The target is Hypoxic response protein 1 from Bacillota: MKVRDIMTTSVVSLSVEDTVVKAASIMKEHNVGSVPVCQGSNVVGIITDRDITLKSVASGVNSNSQNVREVMSSDPALGSPDMSLDDASRMMSEQQIRRLPIVENQQLVGIIALGDLAVQPKSDEKAGNALSNISQQSPQQ

The starting design is a 67-residue minibinder: HNENSMTREEVKEFLKLLYYFIEQMLARGTMSEEEVKEQLEKLKEYYKRKGFDTEKLFKEIEEEMRQ

Predicted starting complex, target first:
Amino acid sequence: MKVRDIMTTSVVSLSVEDTVVKAASIMKEHNVGSVPVCQGSNVVGIITDRDITLKSVASGVNSNSQNVREVMSSDPALGSPDMSLDDASRMMSEQQIRRLPIVENQQLVGIIALGDLAVQPKSDEKAGNALSNISQQSPQQ
Amino acid sequence: HNENSMTREEVKEFLKLLYYFIEQMLARGTMSEEEVKEQLEKLKEYYKRKGFDTEKLFKEIEEEMRQ
Repeated sequence: MKVRDIMTTSVVSLSVEDTVVKAASIMKEHNVGSVPVCQGSNVVGIITDRDITLKSVASGVNSNSQNVREVMSSDPALGSPDMSLDDASRMMSEQQIRRLPIVENQQLVGIIALGDLAVQPKSDEKAGNALSNISQQSPQQ
Repeated sequence: HNENSMTREEVKEFLKLLYYFIEQMLARGTMSEEEVKEQLEKLKEYYKRKGFDTEKLFKEIEEEMRQ
């Protein structure tokens, strides 16, 4: 089973020029802790609720006019549609991420969440302590 | 400079979003109670230095979020 078989293809994303306030509103509206950031069709980063919280006040930045480029993580972990679920699970565990953007030719084509991996059958593709460990830490994202 | 300044209402609405995030991260285990305490202290100190009435402001936020 491949990531493309279970990934979400209707993905909410942001532009690098969007404000931090817009990013925060999208996270609350969609009940997610992270959002991919794009420049054109290319994924260039990911912004998280932790990024916004920690960076909004630590440097004296005006969050109302600040754009996501200034706050985002600019070297995000990215998956591919042809990736096995085991490899995706391992990457998410190693990178300590709950949502993995899926790209094809640098274009955002999907996203996979820990919850999607946790509900897969216990066949040859989902064996491993890393997947169980991630699932125990996740709330219902 | 005024282009980048936030009004009291803008600050309050943004802080409500940060409170929401902190609650979510605490529930998910991605922020500890000690980190929460540290970040709230930093937020209060930052806005106090900017001239906001942080005692009233944070009390209003906490009351409004209990809804």

The site combines a largely nonpolar patch (target V20, V21, A24, M27 and I52), a charged edge (target D49, R50 and R98), and a stretch running from target T53 and V57 into the loop from G60 to S65. The binder's first helix covers the patch and reaches the charged edge, while its second helix and N-terminal segment approach the loop.

All structures and binding effects described here are computed predictions, not laboratory measurements. Each mutant is made from the running best, initially the starting design, and compared with it.

The first mutant is E13Y, at a first-helix glutamate with no steady target contact. Predicted binding is stronger, and the mutation is kept. The tyrosine lies against target V21 and hydrogen bonds to target S25. It probably suits this rim of the patch because its ring can cover nonpolar surface while its hydroxyl meets a polar neighbor.

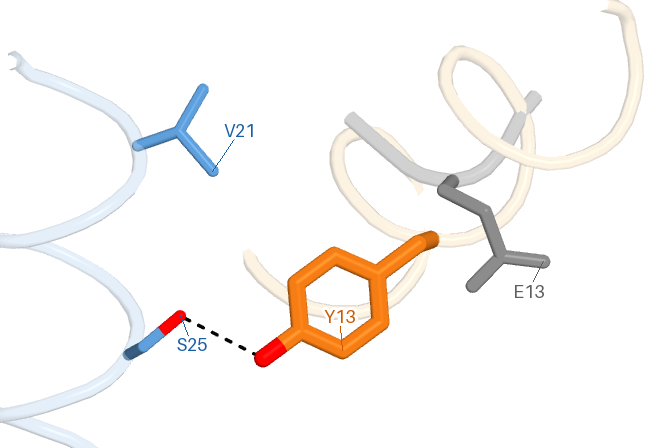
E13Y beside target V21 and S25, with the old side chain gray, the new one orange and target residues blue. Throughout, dashed lines are the polar contacts of just the one model drawn; the text counts only contacts that most of the models share.

Y20S+Q24M replaces a tyrosine that rests on target K28 and hydrogen bonds to target N31, along with a glutamine that has no steady partner. Predicted affinity is much lower. Binder S20 still touches target K28 and hydrogen bonds to it, but the bond to target N31 is gone, and the methionine only grazes that residue. Losing the ring is a plausible cause, though neither mutation is tested alone.

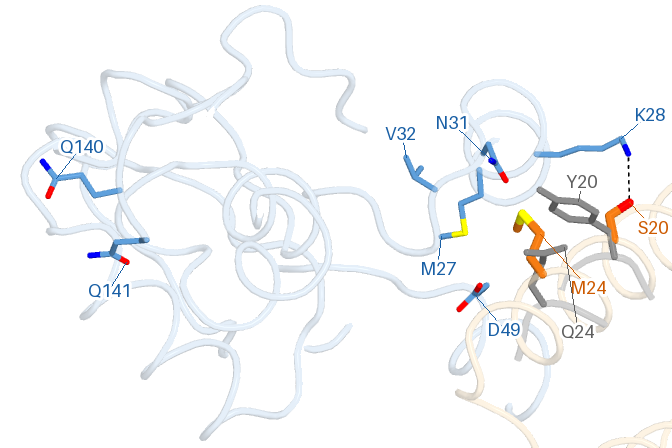
Y20S+Q24M with nearby target residues, including K28 and N31.

In N4K+F21R+M25F, the original asparagine contacts target N62 and S65, the phenylalanine sits among target A24, M27, D49 and I52, and the methionine lies across target D49, R50 and T53. The mutant is expected to be a far weaker binder. It cannot be placed reliably, so its contacts are unknown. Burying arginine's charge in a mostly nonpolar pocket is one possible cost.

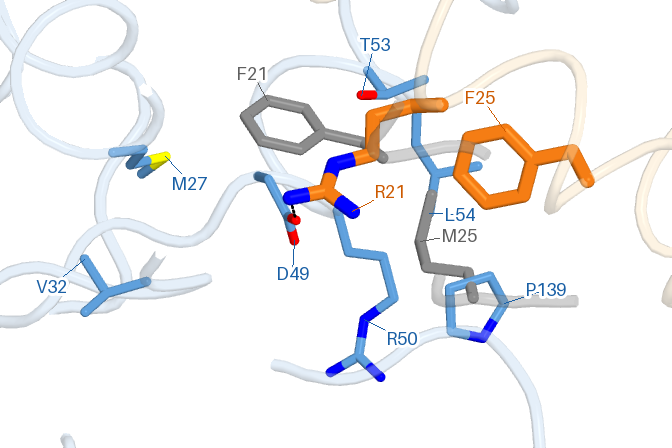
F21R+M25F near target M27, D49, R50 and T53.

M25S+L43A shortens that same methionine and a second-helix leucine that touches target V57. This is predicted to weaken binding greatly, and no dependable binding geometry emerges. Both mutations remove nonpolar bulk, which may leave the target helix carrying T53 and V57 poorly covered.

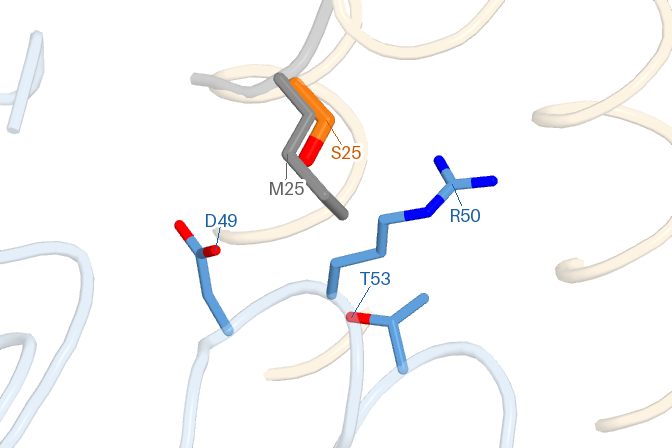
M25S overlaid on the earlier design's pose, with target D49, R50 and T53.

H1S+M25Q+Y46I changes a terminal histidine with no steady contact, the methionine again, and a tyrosine now resting on target V57. The combination is computed to be favorable and becomes the running best. Binder S1 stays free, Q25 brushes target R50 and T53, and I46 meets target S59. Glutamine may suit the charged edge by being polar while retaining the reach that serine lacks, but the credit cannot be assigned to one mutation.

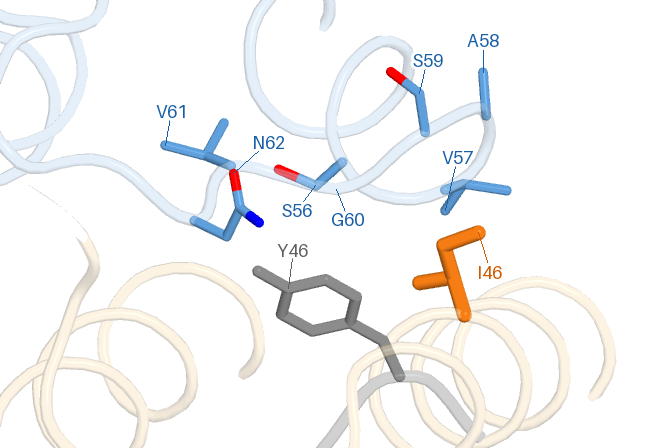
Y46I beside the target stretch from S56 to N62.

L18Y enlarges a first-helix leucine that sits against target I52 and S56. Predicted binding is much weaker. The tyrosine lies on target T53 and V57 instead, the binder shifts, and binder M6 loses target N62 and S63. The ring seems too large for the leucine's space, showing how a local change can disturb distant contacts.

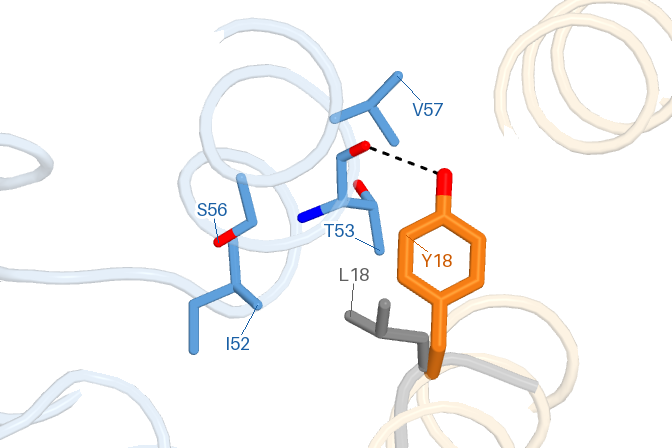
L18Y with target I52, T53, S56 and V57.

Next comes Y47M. This second-helix tyrosine covers target G60 and V61 and hydrogen bonds to the latter's backbone. The mutation is computed to be strongly unfavorable. Methionine keeps a contact with target V61 but loses both G60 and the hydrogen bond. Glycine leaves the backbone exposed, so a flat ring tipped with a hydroxyl probably fits this loop especially well.

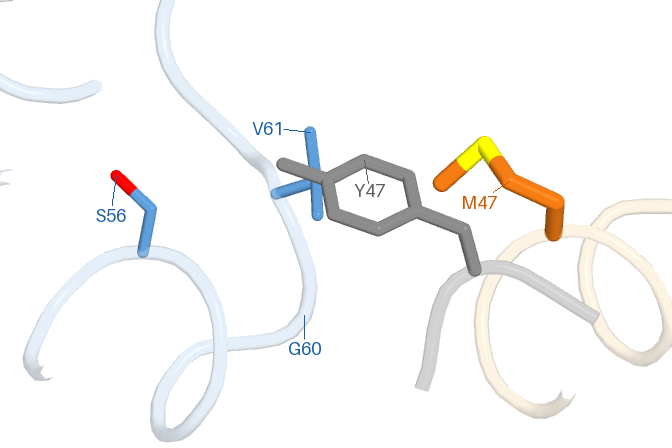
Y47M with target S56, G60 and V61.

F14W+F21Q+T30D alters a phenylalanine on target V20, V21, I52 and V61, the phenylalanine beside target M27, and a loop threonine on target S138 and P139. Predicted affinity is lower. The tryptophan retains most of the old partners and the aspartate forms a salt bridge with target R98, but the glutamine loses target M27 and I52. That lost nonpolar packing may outweigh the new charge pair.

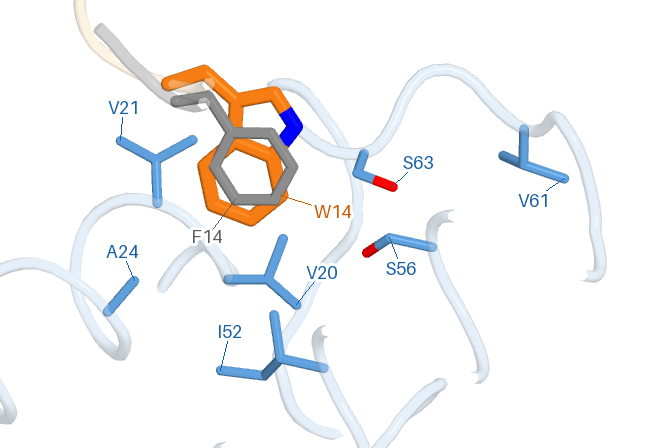
F14W among target residues including V20, V21, I52 and S63.

T30E+I46T changes the same loop threonine and the isoleucine touching target S59. The pair is predicted to strengthen binding, and both mutations are carried forward. Binder T46 contacts target V57 and S59 and hydrogen bonds to the V57 backbone. Binder E30 touches target P139, though it lies near the like charge of target D49. The new hydrogen bond is an appealing explanation, but its effect is not isolated.

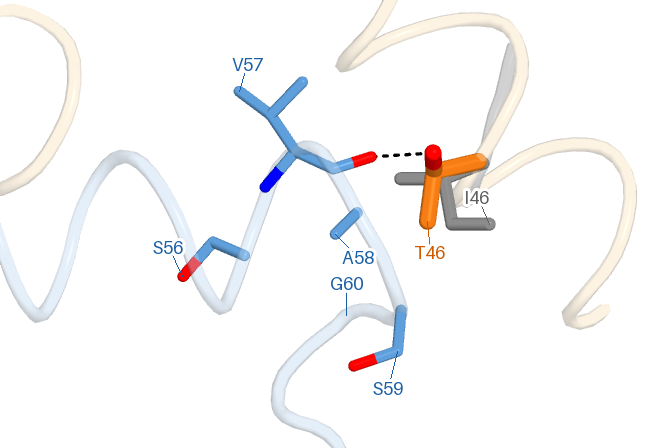
I46T beside target S56, V57, A58, S59 and G60.

E30P+K42R+L43F replaces that new glutamate, a lysine on target V57, and the leucine on target S56 and V57. Predicted binding is far weaker, with no trustworthy placement to inspect. Proline might restrict the loop between the helices, or phenylalanine might crowd the target surface.

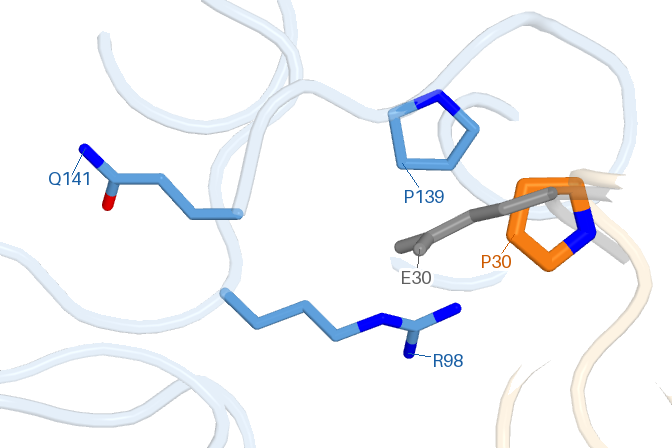
E30P overlaid on the earlier design's pose, with target R98, P139 and Q141.

F14Y+L17Q+I22N adds polarity along the first helix, where binder F14 fills the nonpolar patch, L17 touches target A24 and K28, and I22 touches target T53. The result is expected to be a much weaker binder. It docks differently, with the tyrosine reaching target D49 and V57, the glutamine on target T53, and the asparagine free. The original orientation likely depends on this face staying hydrophobic.

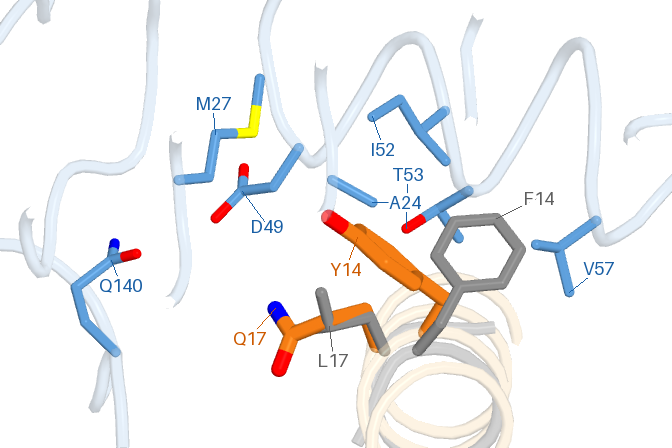
F14Y+L17Q with the old binder overlaid on the new pose, near target A24, D49, I52, T53 and V57.

F14L+L17F+Q39D exchanges the same phenylalanine and leucine and replaces a glutamine that just reaches target V57. Predicted affinity is far lower. Binder F17 adds target S25 and the aspartate pairs with target R50, yet binder L14 keeps only target V61. A ring at position 17 apparently cannot make up for the patch left uncovered at position 14.

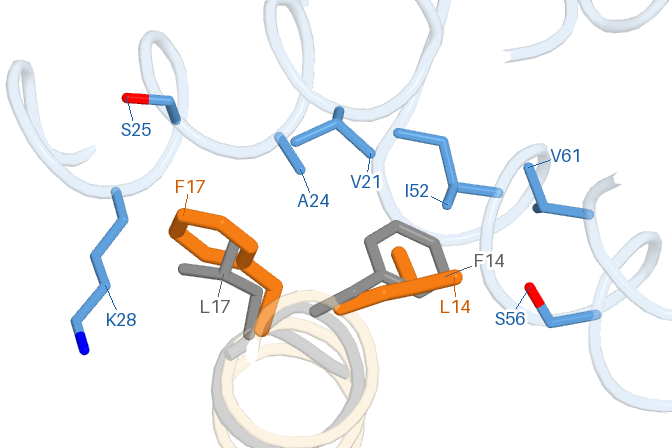
F14L+L17F near target V21, A24, S25, K28, I52 and V61.

F21V+R28H shrinks the phenylalanine beside target M27 and I52 and replaces an arginine that forms a salt bridge with target D49 and a backbone hydrogen bond with target R98. The pair is computed to be highly unfavorable. The binding geometry is uncertain, but valine probably underfills the pocket, and the shorter, mostly neutral histidine is a poor substitute in a salt bridge.

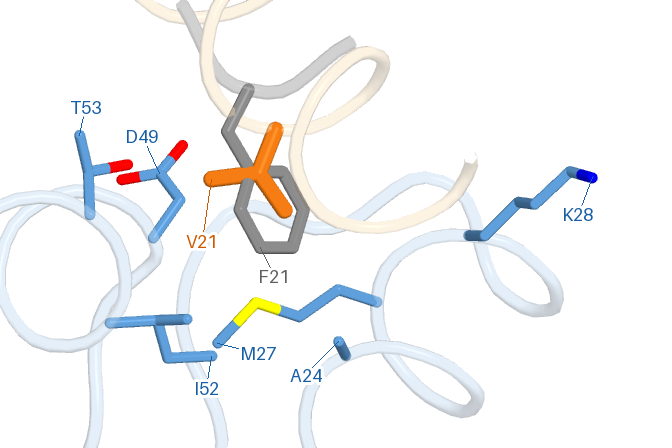
F21V among target residues including A24, M27, D49 and I52.

L17S+R28Q changes that arginine together with the leucine on target A24 and K28. Predicted binding is much weaker, and the binder has no reliable position on the target. Losing nonpolar cover and losing a positive charge could both contribute.

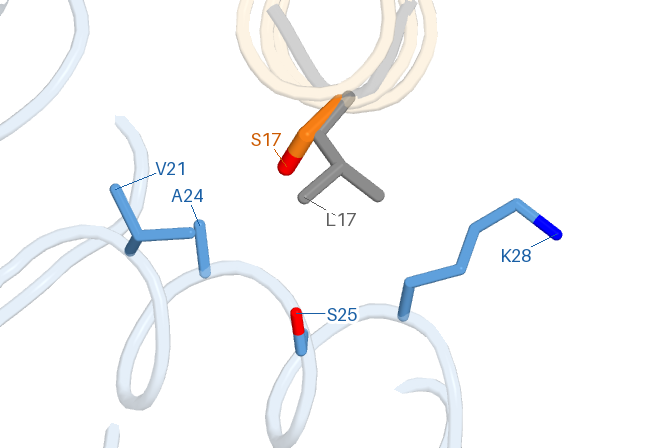
L17S overlaid on the earlier design's pose, near target A24, S25 and K28.

T46W+Y47L replaces the residues that hydrogen bond to the backbone of target V57 and V61, respectively. This is predicted to weaken binding sharply. The tryptophan spreads over target G60, V61 and N62, the leucine has no steady contact, and both bonds disappear. Bulk alone seems not to replace well-placed hydroxyls here.

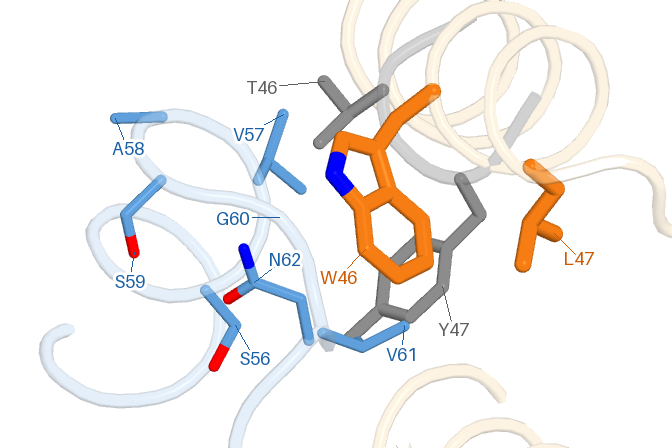
T46W+Y47L along the target stretch from S56 to N62.

R28I changes only the arginine that engages target D49 and R98. Predicted affinity is lower. Isoleucine makes no lasting contact with the target, which suggests that this position needs length and positive charge to reach the aspartate, despite the like charge of target R98 nearby.

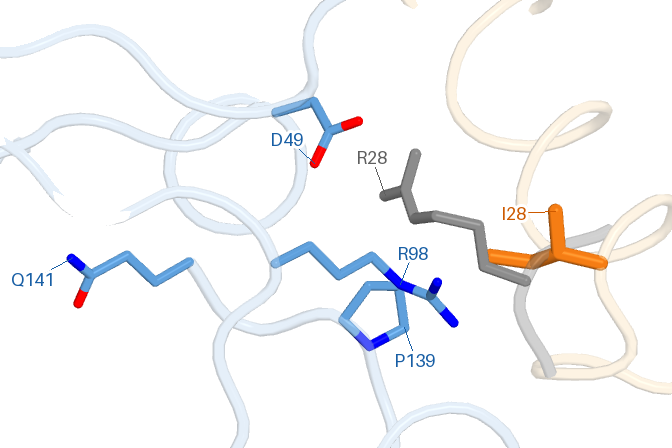
R28I with target D49, R98, P139 and Q141.

E10Q+E30R+Y47W alters a glutamate that grazes target N64, the loop glutamate on target P139, and the tyrosine on target G60 and V61. The mutant is expected to be a far weaker binder. It adopts another pose, with the glutamine bonded to target S25, the tryptophan bonded to the backbone of target V57, and the arginine free. Losing the tyrosine's fit may contribute, as Y47M suggests.

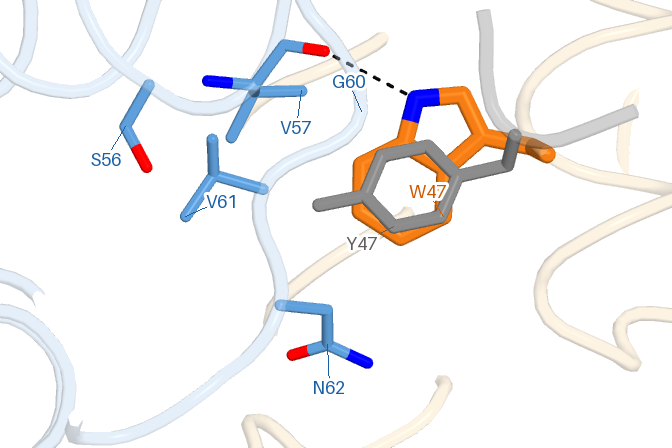
Y47W with target S56, V57, G60, V61 and N62.

E10K+L17R puts positive charges in place of the glutamate near target N64 and the leucine on target A24 and K28. Predicted binding is far weaker. Without a reliable pose, contacts cannot explain the result, though an arginine at position 17 might be repelled by target K28.

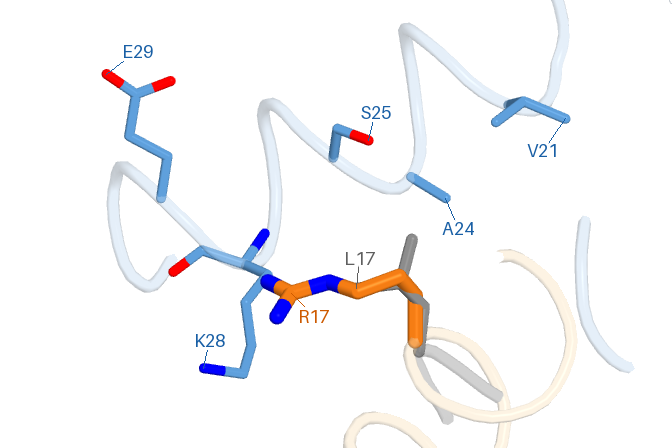
L17R overlaid on the earlier design's pose, near target A24, K28 and E29.

The overall best is the T30E+I46T mutant, which differs from the start by H1S+E13Y+M25Q+T30E+Y46T. Its predicted binding is much stronger than the starting design's, and its interface is modelled with confidence.

Its sequence is: SNENSMTREEVKYFLKLLYYFIEQQLARGEMSEEEVKEQLEKLKETYKRKGFDTEKLFKEIEEEMRQ

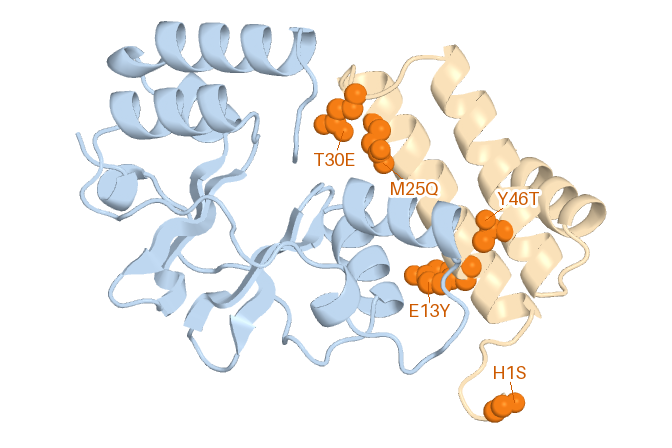
The whole final complex, with the target pale blue, the binder pale orange and side chains that differ from the start as orange spheres.

The predictions favor a hydrophobic first-helix face, with phenylalanines at binder positions 14 and 21, leucines at 17 and 18, and isoleucine at 22, covering the target surface around V21, A24, M27, I52 and T53. At the rim, they favor binder Y13 and Y20, which combine packing with hydrogen bonds to target S25 and N31. The charged edge suits binder R28 opposite target D49 and accepts glutamine at binder position 25.

On the second helix, the favored arrangement has binder L43 against target V57, with the hydroxyl-bearing T46 and Y47 bonding to the target backbone. Binder N4 and M6 also hold the target loop through backbone hydrogen bonds. The predictions argue against shrinking the central side chains or making them polar or charged, putting a large ring at position 18, removing the arginine at 28, or replacing the tyrosine at 47. The evidence is clearest at binder positions 13, 18, 28 and 47, where mutations are tested alone, while the other preferences are inferred from combined mutations and modelled contacts.